# Shaping a minibinder for the flagellar rod protein FlgC

Target, the flagellar basal-body rod protein FlgC from Planctomycetota: MMEAIDISTSGLVAQRIRMNTIAMNMANIDSFNPDGTPYQRRSVEFQTGSGARDRSGQGVHVAAIRQEAVYRKEYDPSHPYADADGYVSLPGIDYLTEMTNMMLASRAYEANVTAVELSKSMLNSSLRLLG

Starting binder, 64 residues: MDEEVREPYEEAIDGALKANPSLREKAKEFFEELVKLPNSELAKLMSEEDAEELKEIIREKLKQ

Structure prediction before any mutation:
Amino acid sequence: MMEAIDISTSGLVAQRIRMNTIAMNMANIDSFNPDGTPYQRRSVEFQTGSGARDRSGQGVHVAAIRQEAVYRKEYDPSHPYADADGYVSLPGIDYLTEMTNMMLASRAYEANVTAVELSKSMLNSSLRLLG
Amino acid sequence: MDEEVREPYEEAIDGALKANPSLREKAKEFFEELVKLPNSELAKLMSEEDAEELKEIIREKLKQ
């Protein structure tokens, strides 16, 4: 019961990081780093809890946030970073991909919330029987 | 829809719609098409209640 709460809570954190990373990607769809290079799309790598730091061995947590050097070109000759032909290299962020990933992450988040609530309800019922 | 889920949606939609004019137009077209999908199609990925709530968020953001 308590292990199930720990596993589901690690999933809540992981999916929240994923959702926030996706929101950052969409907010930075036309952003540049201070050095003038385009913002790099970020993605979250997950790891099951088989590492030395995860005592349960069954939780899910963020192993890394990767930066992807994939770009797209848009015609915008007035842009400060436009090349001689009027094209700008922008972050390779795709609305359909990001929104689909957001829907999947939010569904996983809500599934973890449900599991935590069920574990709490079962614990509370057991405590009432003892008391 | 859980607030912890709603907020990232709002931030993502706002971010996409604040892009430069040419990208903003593509973002608007995408979100307008998403709102037109039947809730039964979105329900493959989320509850029908959440699908309707997401569409309302998108509609409000498109008015801005």
């Amino acid at each position: 019961m308590m292990e199930a709460i720990d596993i589901s809570t690690s999933g809540l954190v992981a999916q929240r990081i994923r959702m926030n990373t996706i929101a950052m990607n969409m907010a930075n769809i036309d952003s540049f780093n201070p050095d003038g290079t385009p913002y790099q799309r970020r993605s979250v790598e997950f790891q099951t809890g088989s590492g030395a730091r995860d005592r349960s061995g069954q939780g899910v947590h963020v192993a890394a946030i990767r930066q992807e050097a994939v770009y797209r070109k848009e015609y915008d000759p007035s842009h400060p970073y436009a090349d001689a032909d009027g094209y700008v290299s922008l972050p390779g962020i795709d609305y359909l991909t990001e929104m689909t990933n957001m829907m999947l992450a939010s569904r996983a988040y809500e599934a973890n919330v449900t599991a935590v609530e069920l574990s709490k309800s079962m614990l509370n019922s057991s405590l009432r029987l003892l008391g | 829809m859980d607030e912890e889920v709603r907020e990232p949606y709002e931030e993502a939609i706002d971010g996409a719609l604040k892009a430069n004019p040419s990208l903003r137009e593509k973002a608007k077209e995408f979100f307008e098409e998403l709102v037109k999908l039947p809730n039964s199609e979105l329900a493959k990925l989320m509850s029908e209640e959440d699908a309707e709530e997401l569409k309302e968020i998108i509609r409000e953001k498109l008015k801005q």

The site on FlgC is mostly helical. Target M19, M26, Y95, L96, M99, M102 and M103 form a hydrophobic surface, bordered by charged R16, D30, E74, R107 and E110.

All structures and outcomes here are computed, and none comes from an experiment. Each candidate makes swaps in the reference, the best binder so far, and is compared with it.

## Candidate 1

Q: Binder E4 and K26 form salt bridges with target R16 and E74. Binder L23 touches target D30 and Y95, and binder F30 rests on target Y95, L96 and M99. What does E4I/L23F/K26D/F30Y do?

A: It ranks far worse, with no reliable placement on FlgC. Removing both salt bridges and putting an acid near target E74 are plausible causes.

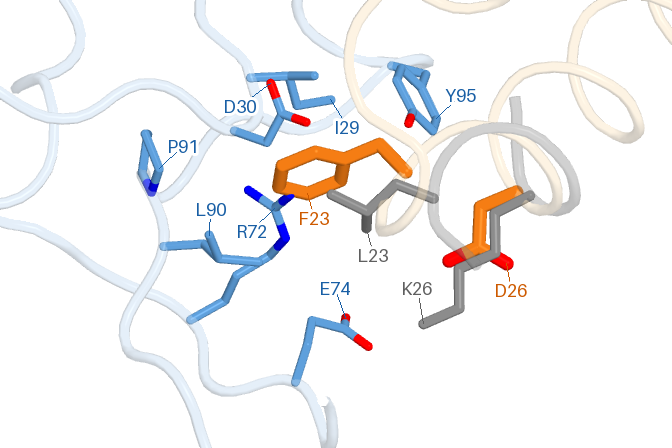
L23F/K26D overlaid on the reference pose near target D30, E74 and Y95, with old side chains gray, new ones orange and target residues blue. Dashes in these pictures mark polar contacts in a single prediction; the text follows the consensus of the predictions, so the two can differ.

## Candidate 2

Q: Binder D2 and V5 touch target Y109, with V5 also meeting target M19 and S106. Binder L23 and A27 contact target Y95. How does D2E/V5T/L23V/A27I fare?

A: The model finds it far less likely to bind, and its position is uncertain. Threonine adds polarity, and β-branched residues may strain binder helix 2.

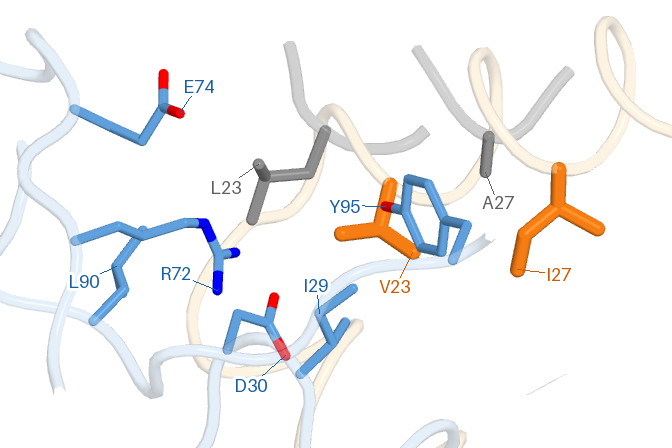
L23V/A27I overlaid on the reference pose near target I29, D30 and Y95.

## Candidate 3

Q: Binder E4 pairs with target R16, and binder A19 grazes target I29 and D30. Binder F30 covers target Y95, L96 and M99, while the binder's K44 has a backbone hydrogen bond with target R107. What follows from E4Q/A19K/F30L/K44M?

A: Predicted binding is much worse, and no convincing complex emerges. Losing the acid at 4 and the ring at 30 may both contribute.

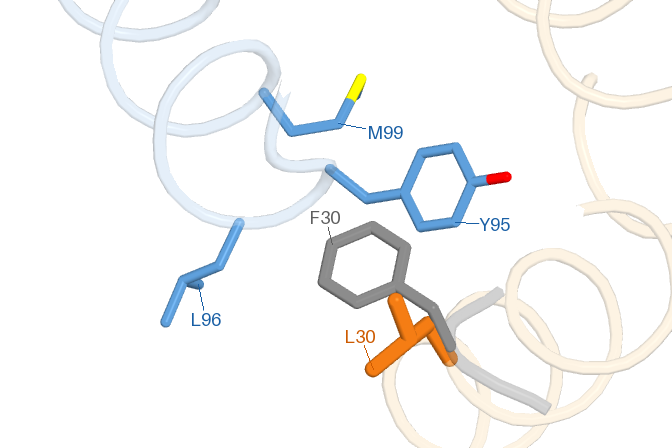
F30L overlaid on the reference pose beside target Y95, L96 and M99.

## Candidate 4

Q: In binder helix 1, P8 touches target M19 and M102. Its neighbor Y9 lies against target M99, M102 and M103 and hydrogen-bonds to S106. What does P8L/Y9F change?

A: It ranks better and becomes the reference. Binder L8 meets target M19 and N20, while F9 keeps the old ring's neighbors without the hydrogen bond. Binder L45 and L54 gain contacts with target T100 and M103, respectively. Leucine probably steadies the helix, and phenylalanine may suit the methionine-rich surface, but their contributions cannot be separated.

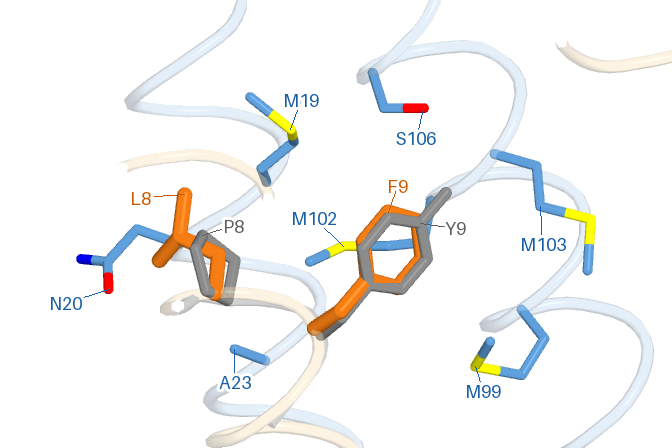
P8L/Y9F among target M19, N20, M99, M102, M103 and S106.

## Candidate 5

Q: Binder A19, at the end of helix 1, only brushes target loop residues I29 and D30. What happens with A19H?

A: The swap is predicted to stabilize the complex and is carried forward. Histidine hydrogen-bonds to the backbone of target M26 and lies against target A27 and I29. Its polar ring likely spans a gap that alanine cannot, outweighing contacts lost at binder A12 and L23.

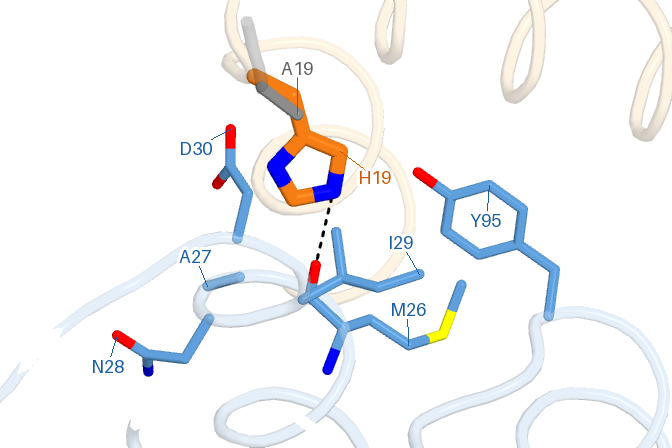
A19H beside target M26, A27, I29 and D30.

## Candidate 6

Q: Binder D2 touches target Y109 and has a backbone hydrogen bond with target E110, an acid that also lies near binder D50. How does D2K/D50I compare?

A: It ranks far worse. Binder K2 forms a salt bridge with target E117, and binder I50 touches target E110. However, the backbone bond disappears, binder V5 leaves target S106, and binder F9 leaves target M103. The new edge contacts may come at the expense of central packing.

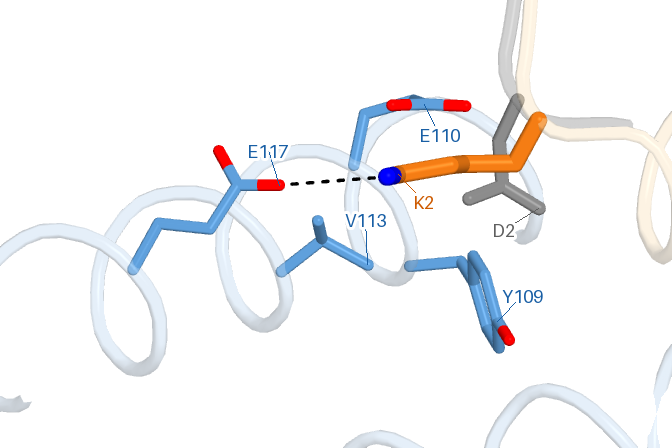
D2K near target Y109, E110, V113 and E117.

## Candidate 7

Q: Binder D2 contacts target Y109 and E110, while binder R6 has no lasting partner. In binder helix 2, L23 touches target I29 and D30, and K26 now only skims target E74 and Y95. What does D2S/R6H/L23M/K26R do?

A: It is predicted to bind better, and all four swaps enter the reference. Binder S2 adds a hydrogen bond to target E110, and binder M23 extends to target Y95. Binder R26 pairs with target E74 despite nearby target R72, while H6 stays without a partner. Removing an acid beside E110 and lengthening the reach of helix 2 may both help.

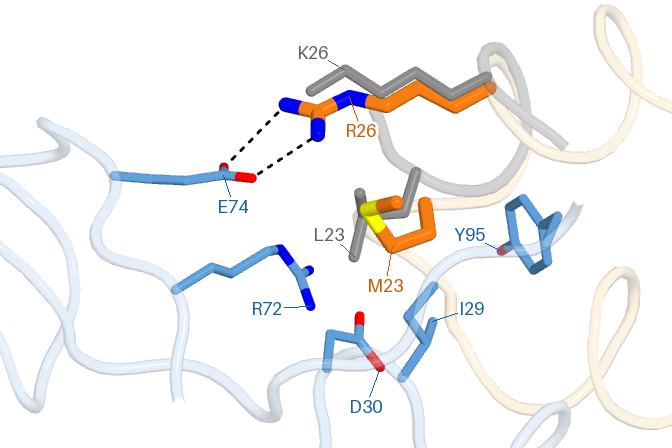
L23M/K26R with target I29, D30, R72, E74 and Y95.

## Candidate 8

Q: Binder F9 sits among target M99, M102, M103 and S106. Binder N20 hydrogen-bonds to the target's M26 backbone and touches I29 and D30. What comes of F9Y/N20R?

A: It ranks worse. Tyrosine regains the bond to target S106 but loses M103, while arginine retains only a glancing contact with target D30. The restored bond seems insufficient to offset these losses.

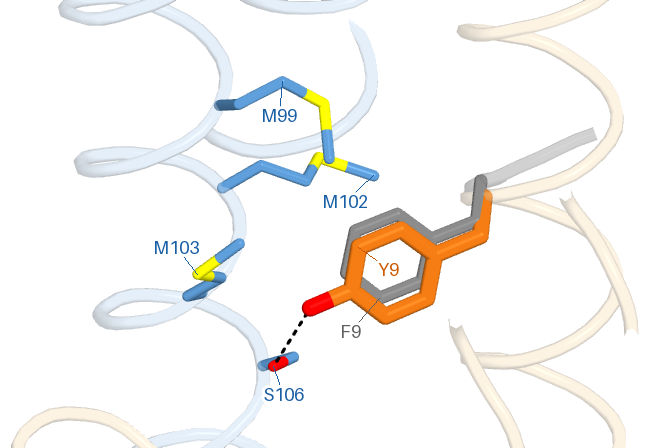
F9Y among target M99, M102, M103 and S106.

## Candidate 9

Q: Binder E4 bonds to target R16 and Y109, and F9 meets the target methionines. Binder N20 holds the target's M26 backbone, and binder A27 touches target Y95. How does E4M/F9L/N20K/A27E fare?

A: By the model, binding is far less likely, and the arrangement is unresolved. Lost polar bonds, a smaller residue at 9 and a charge against target Y95 could each matter.

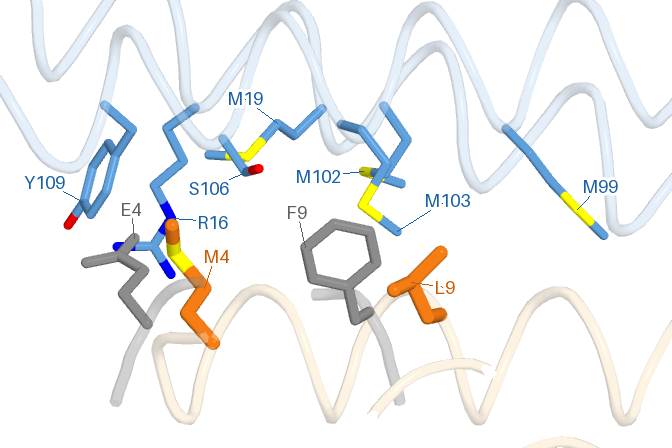
E4M/F9L near target R16, M99, M103 and Y109.

## Candidate 10

Q: Binder S2 bonds to target E110, and binder F30 covers target Y95, L96 and M99. Binder M46 and L54 both touch target M103. What does S2A/F30Y/M46N/L54F do?

A: It ranks far worse and yields no trustworthy pose. Added polarity at 30 and 46, or bulk at 54, may disrupt the hydrophobic packing.

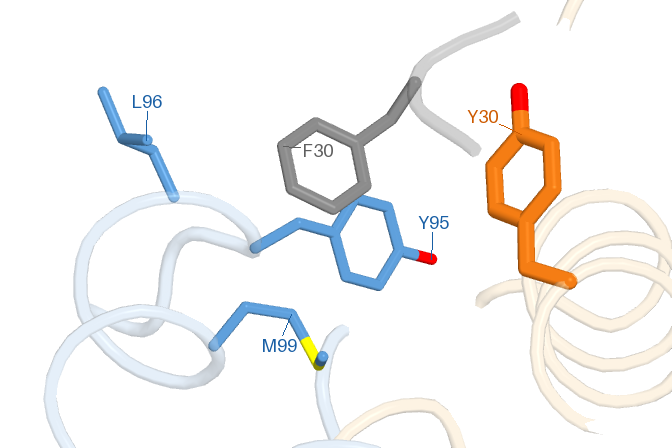
F30Y overlaid on the reference pose beside target Y95, L96 and M99.

## Candidate 11

Q: G15 in binder helix 1 makes only faint contact with target M26 and A27. What is the effect of G15Y?

A: The swap is predicted to destabilize the complex greatly. Tyrosine rests on target A27, but binder L8 loses target N20. The ring may wedge the helices apart, though these modest contact changes do not fully explain the drop.

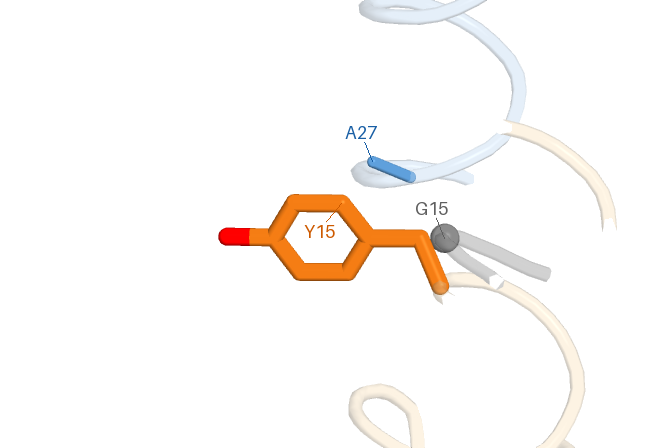
G15Y beside target A27.

## Candidate 12

Q: Binder E4 pairs with target R16, and binder A16 touches target M26 and Y95. In binder helix 3, K44 meets target R107, and L45 covers target T100, M103 and L104. How does E4D/A16V/K44I/L45I compare?

A: It is predicted to bind far worse, with no dependable docking position. The shorter acid may miss its partner, and three β-branched residues may fit poorly in the helices.

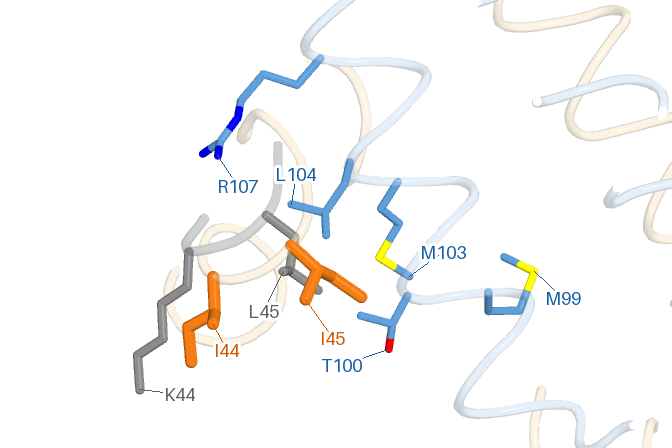
K44I/L45I overlaid on the reference pose near target T100, M103, L104 and R107.

## Candidate 13

Q: V5 in binder helix 1 nestles against target M19 and Y109. What happens with V5E?

A: This swap alone makes binding far less likely, by the model, and leaves the pose uncertain. Burying a charge against methionine and an aromatic ring is probably costly.

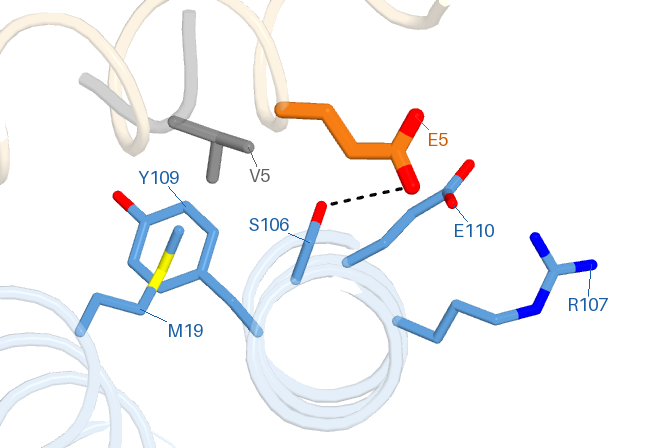
V5E near target M19, S106, Y109 and E110.

## Candidate 14

Q: Binder F9, L42 and L45 all contact target M103, and binder F31 touches target M99. What follows from F9Y/F31Y/L42F/L45A?

A: The candidate ranks far worse, and its contacts cannot be assigned reliably. Two hydroxyls, extra bulk at 42 and a cavity at 45 may spoil the fit around the methionines.

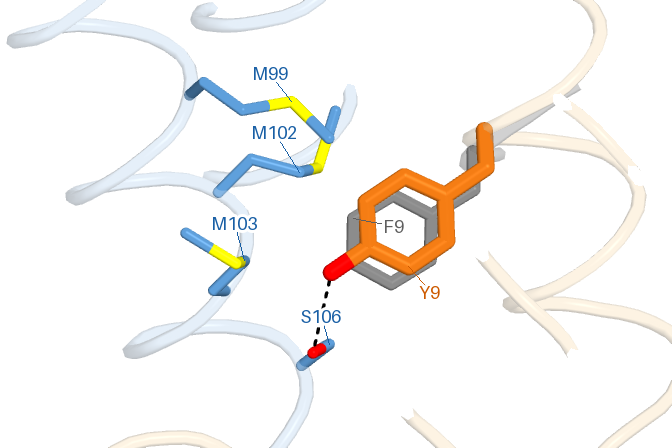
F9Y with target M99, M102, M103 and S106.

## Candidate 15

Q: Binder V5 and F9 lie on the target's hydrophobic surface. Binder S22 hydrogen-bonds to target D30, and binder R26 pairs with target E74. What does V5H/F9S/S22H/R26S do?

A: Predicted binding is far worse, with no settled pose. The swaps likely remove central packing and polar edge contacts together.

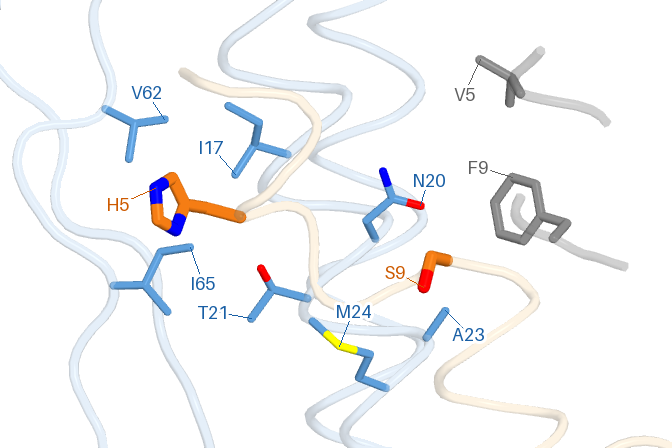
V5H/F9S overlaid on the reference pose, with target I17, N20, A23 and M24.

## Candidate 16

Q: Binder F9 fits against target M99, M102, M103 and S106. How does F9W fare?

A: It ranks worse. Tryptophan keeps the methionines but loses target S106. Binder K44 also loses its bond with target R107, and binder L54 leaves target M99 and M103. The larger ring probably props neighboring helices away from the target.

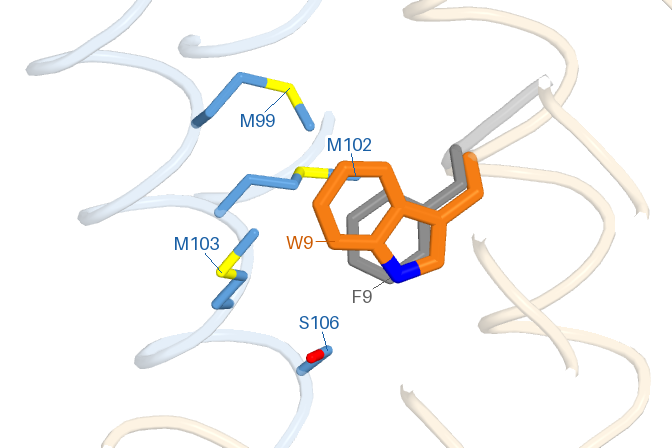
F9W among target M99, M102, M103 and S106.

## Candidate 17

Q: Binder E4 bonds to target R16 and Y109, and binder H19 now only grazes target A27 and D30. Binder L34 and L45 touch target M103. What comes of E4A/H19Y/L34A/L45I?

A: Strong destabilization is predicted, and the binder's placement is unclear. The alanines may cost both a salt bridge and hydrophobic cover, though neither is tested alone.

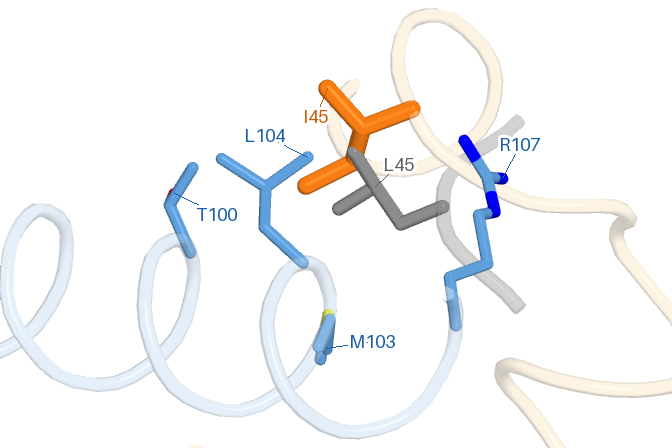
L45I near target T100, M103, L104 and R107.

## What FlgC wants from a binder

The best design overall is candidate 7: MSEEVHELFEEAIDGALKHNPSMRERAKEFFEELVKLPNSELAKLMSEEDAEELKEIIREKLKQ

It carries D2S/R6H/P8L/Y9F/A19H/L23M/K26R, ranks far better than the start and has a confidently predicted interface.

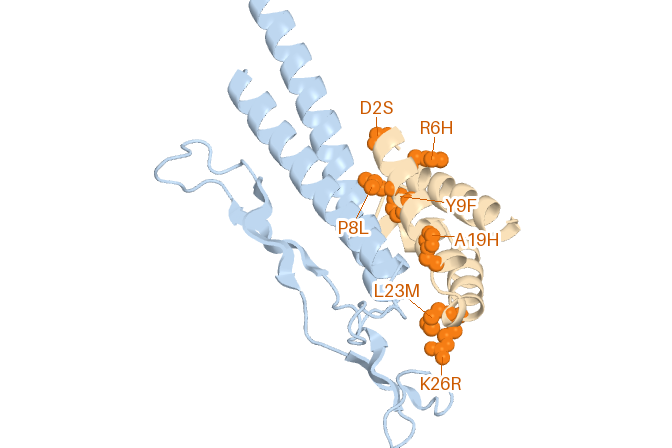
The final complex, with the target pale blue, the binder pale orange and side chains that differ from the start as orange spheres.

The predictions favor a close hydrophobic fit at the center. Binder F9, F30, F31, L34, L42, L45, M46 and L54 cover the surface around target M99 and M103, while binder V5 and L8 cover target M19. At binder position 9, phenylalanine is preferred to tryptophan and, judging from combined swaps, probably to tyrosine.

At the edges, they favor matched polar partners: binder S2 with target E110, E4 with target R16, N20 with the target's M26 backbone, and R26 with target E74. Flexible binder M23 reaches target Y95. Every candidate replacing E4 ranks far worse, but always alongside other swaps. Histidine at binder position 19 helps when introduced alone, although its contacts later fade.

The predictions argue against an acid at binder position 5, a bulky ring at 15, an oversized ring at 9, and new edge contacts that sacrifice packing on the target's methionines.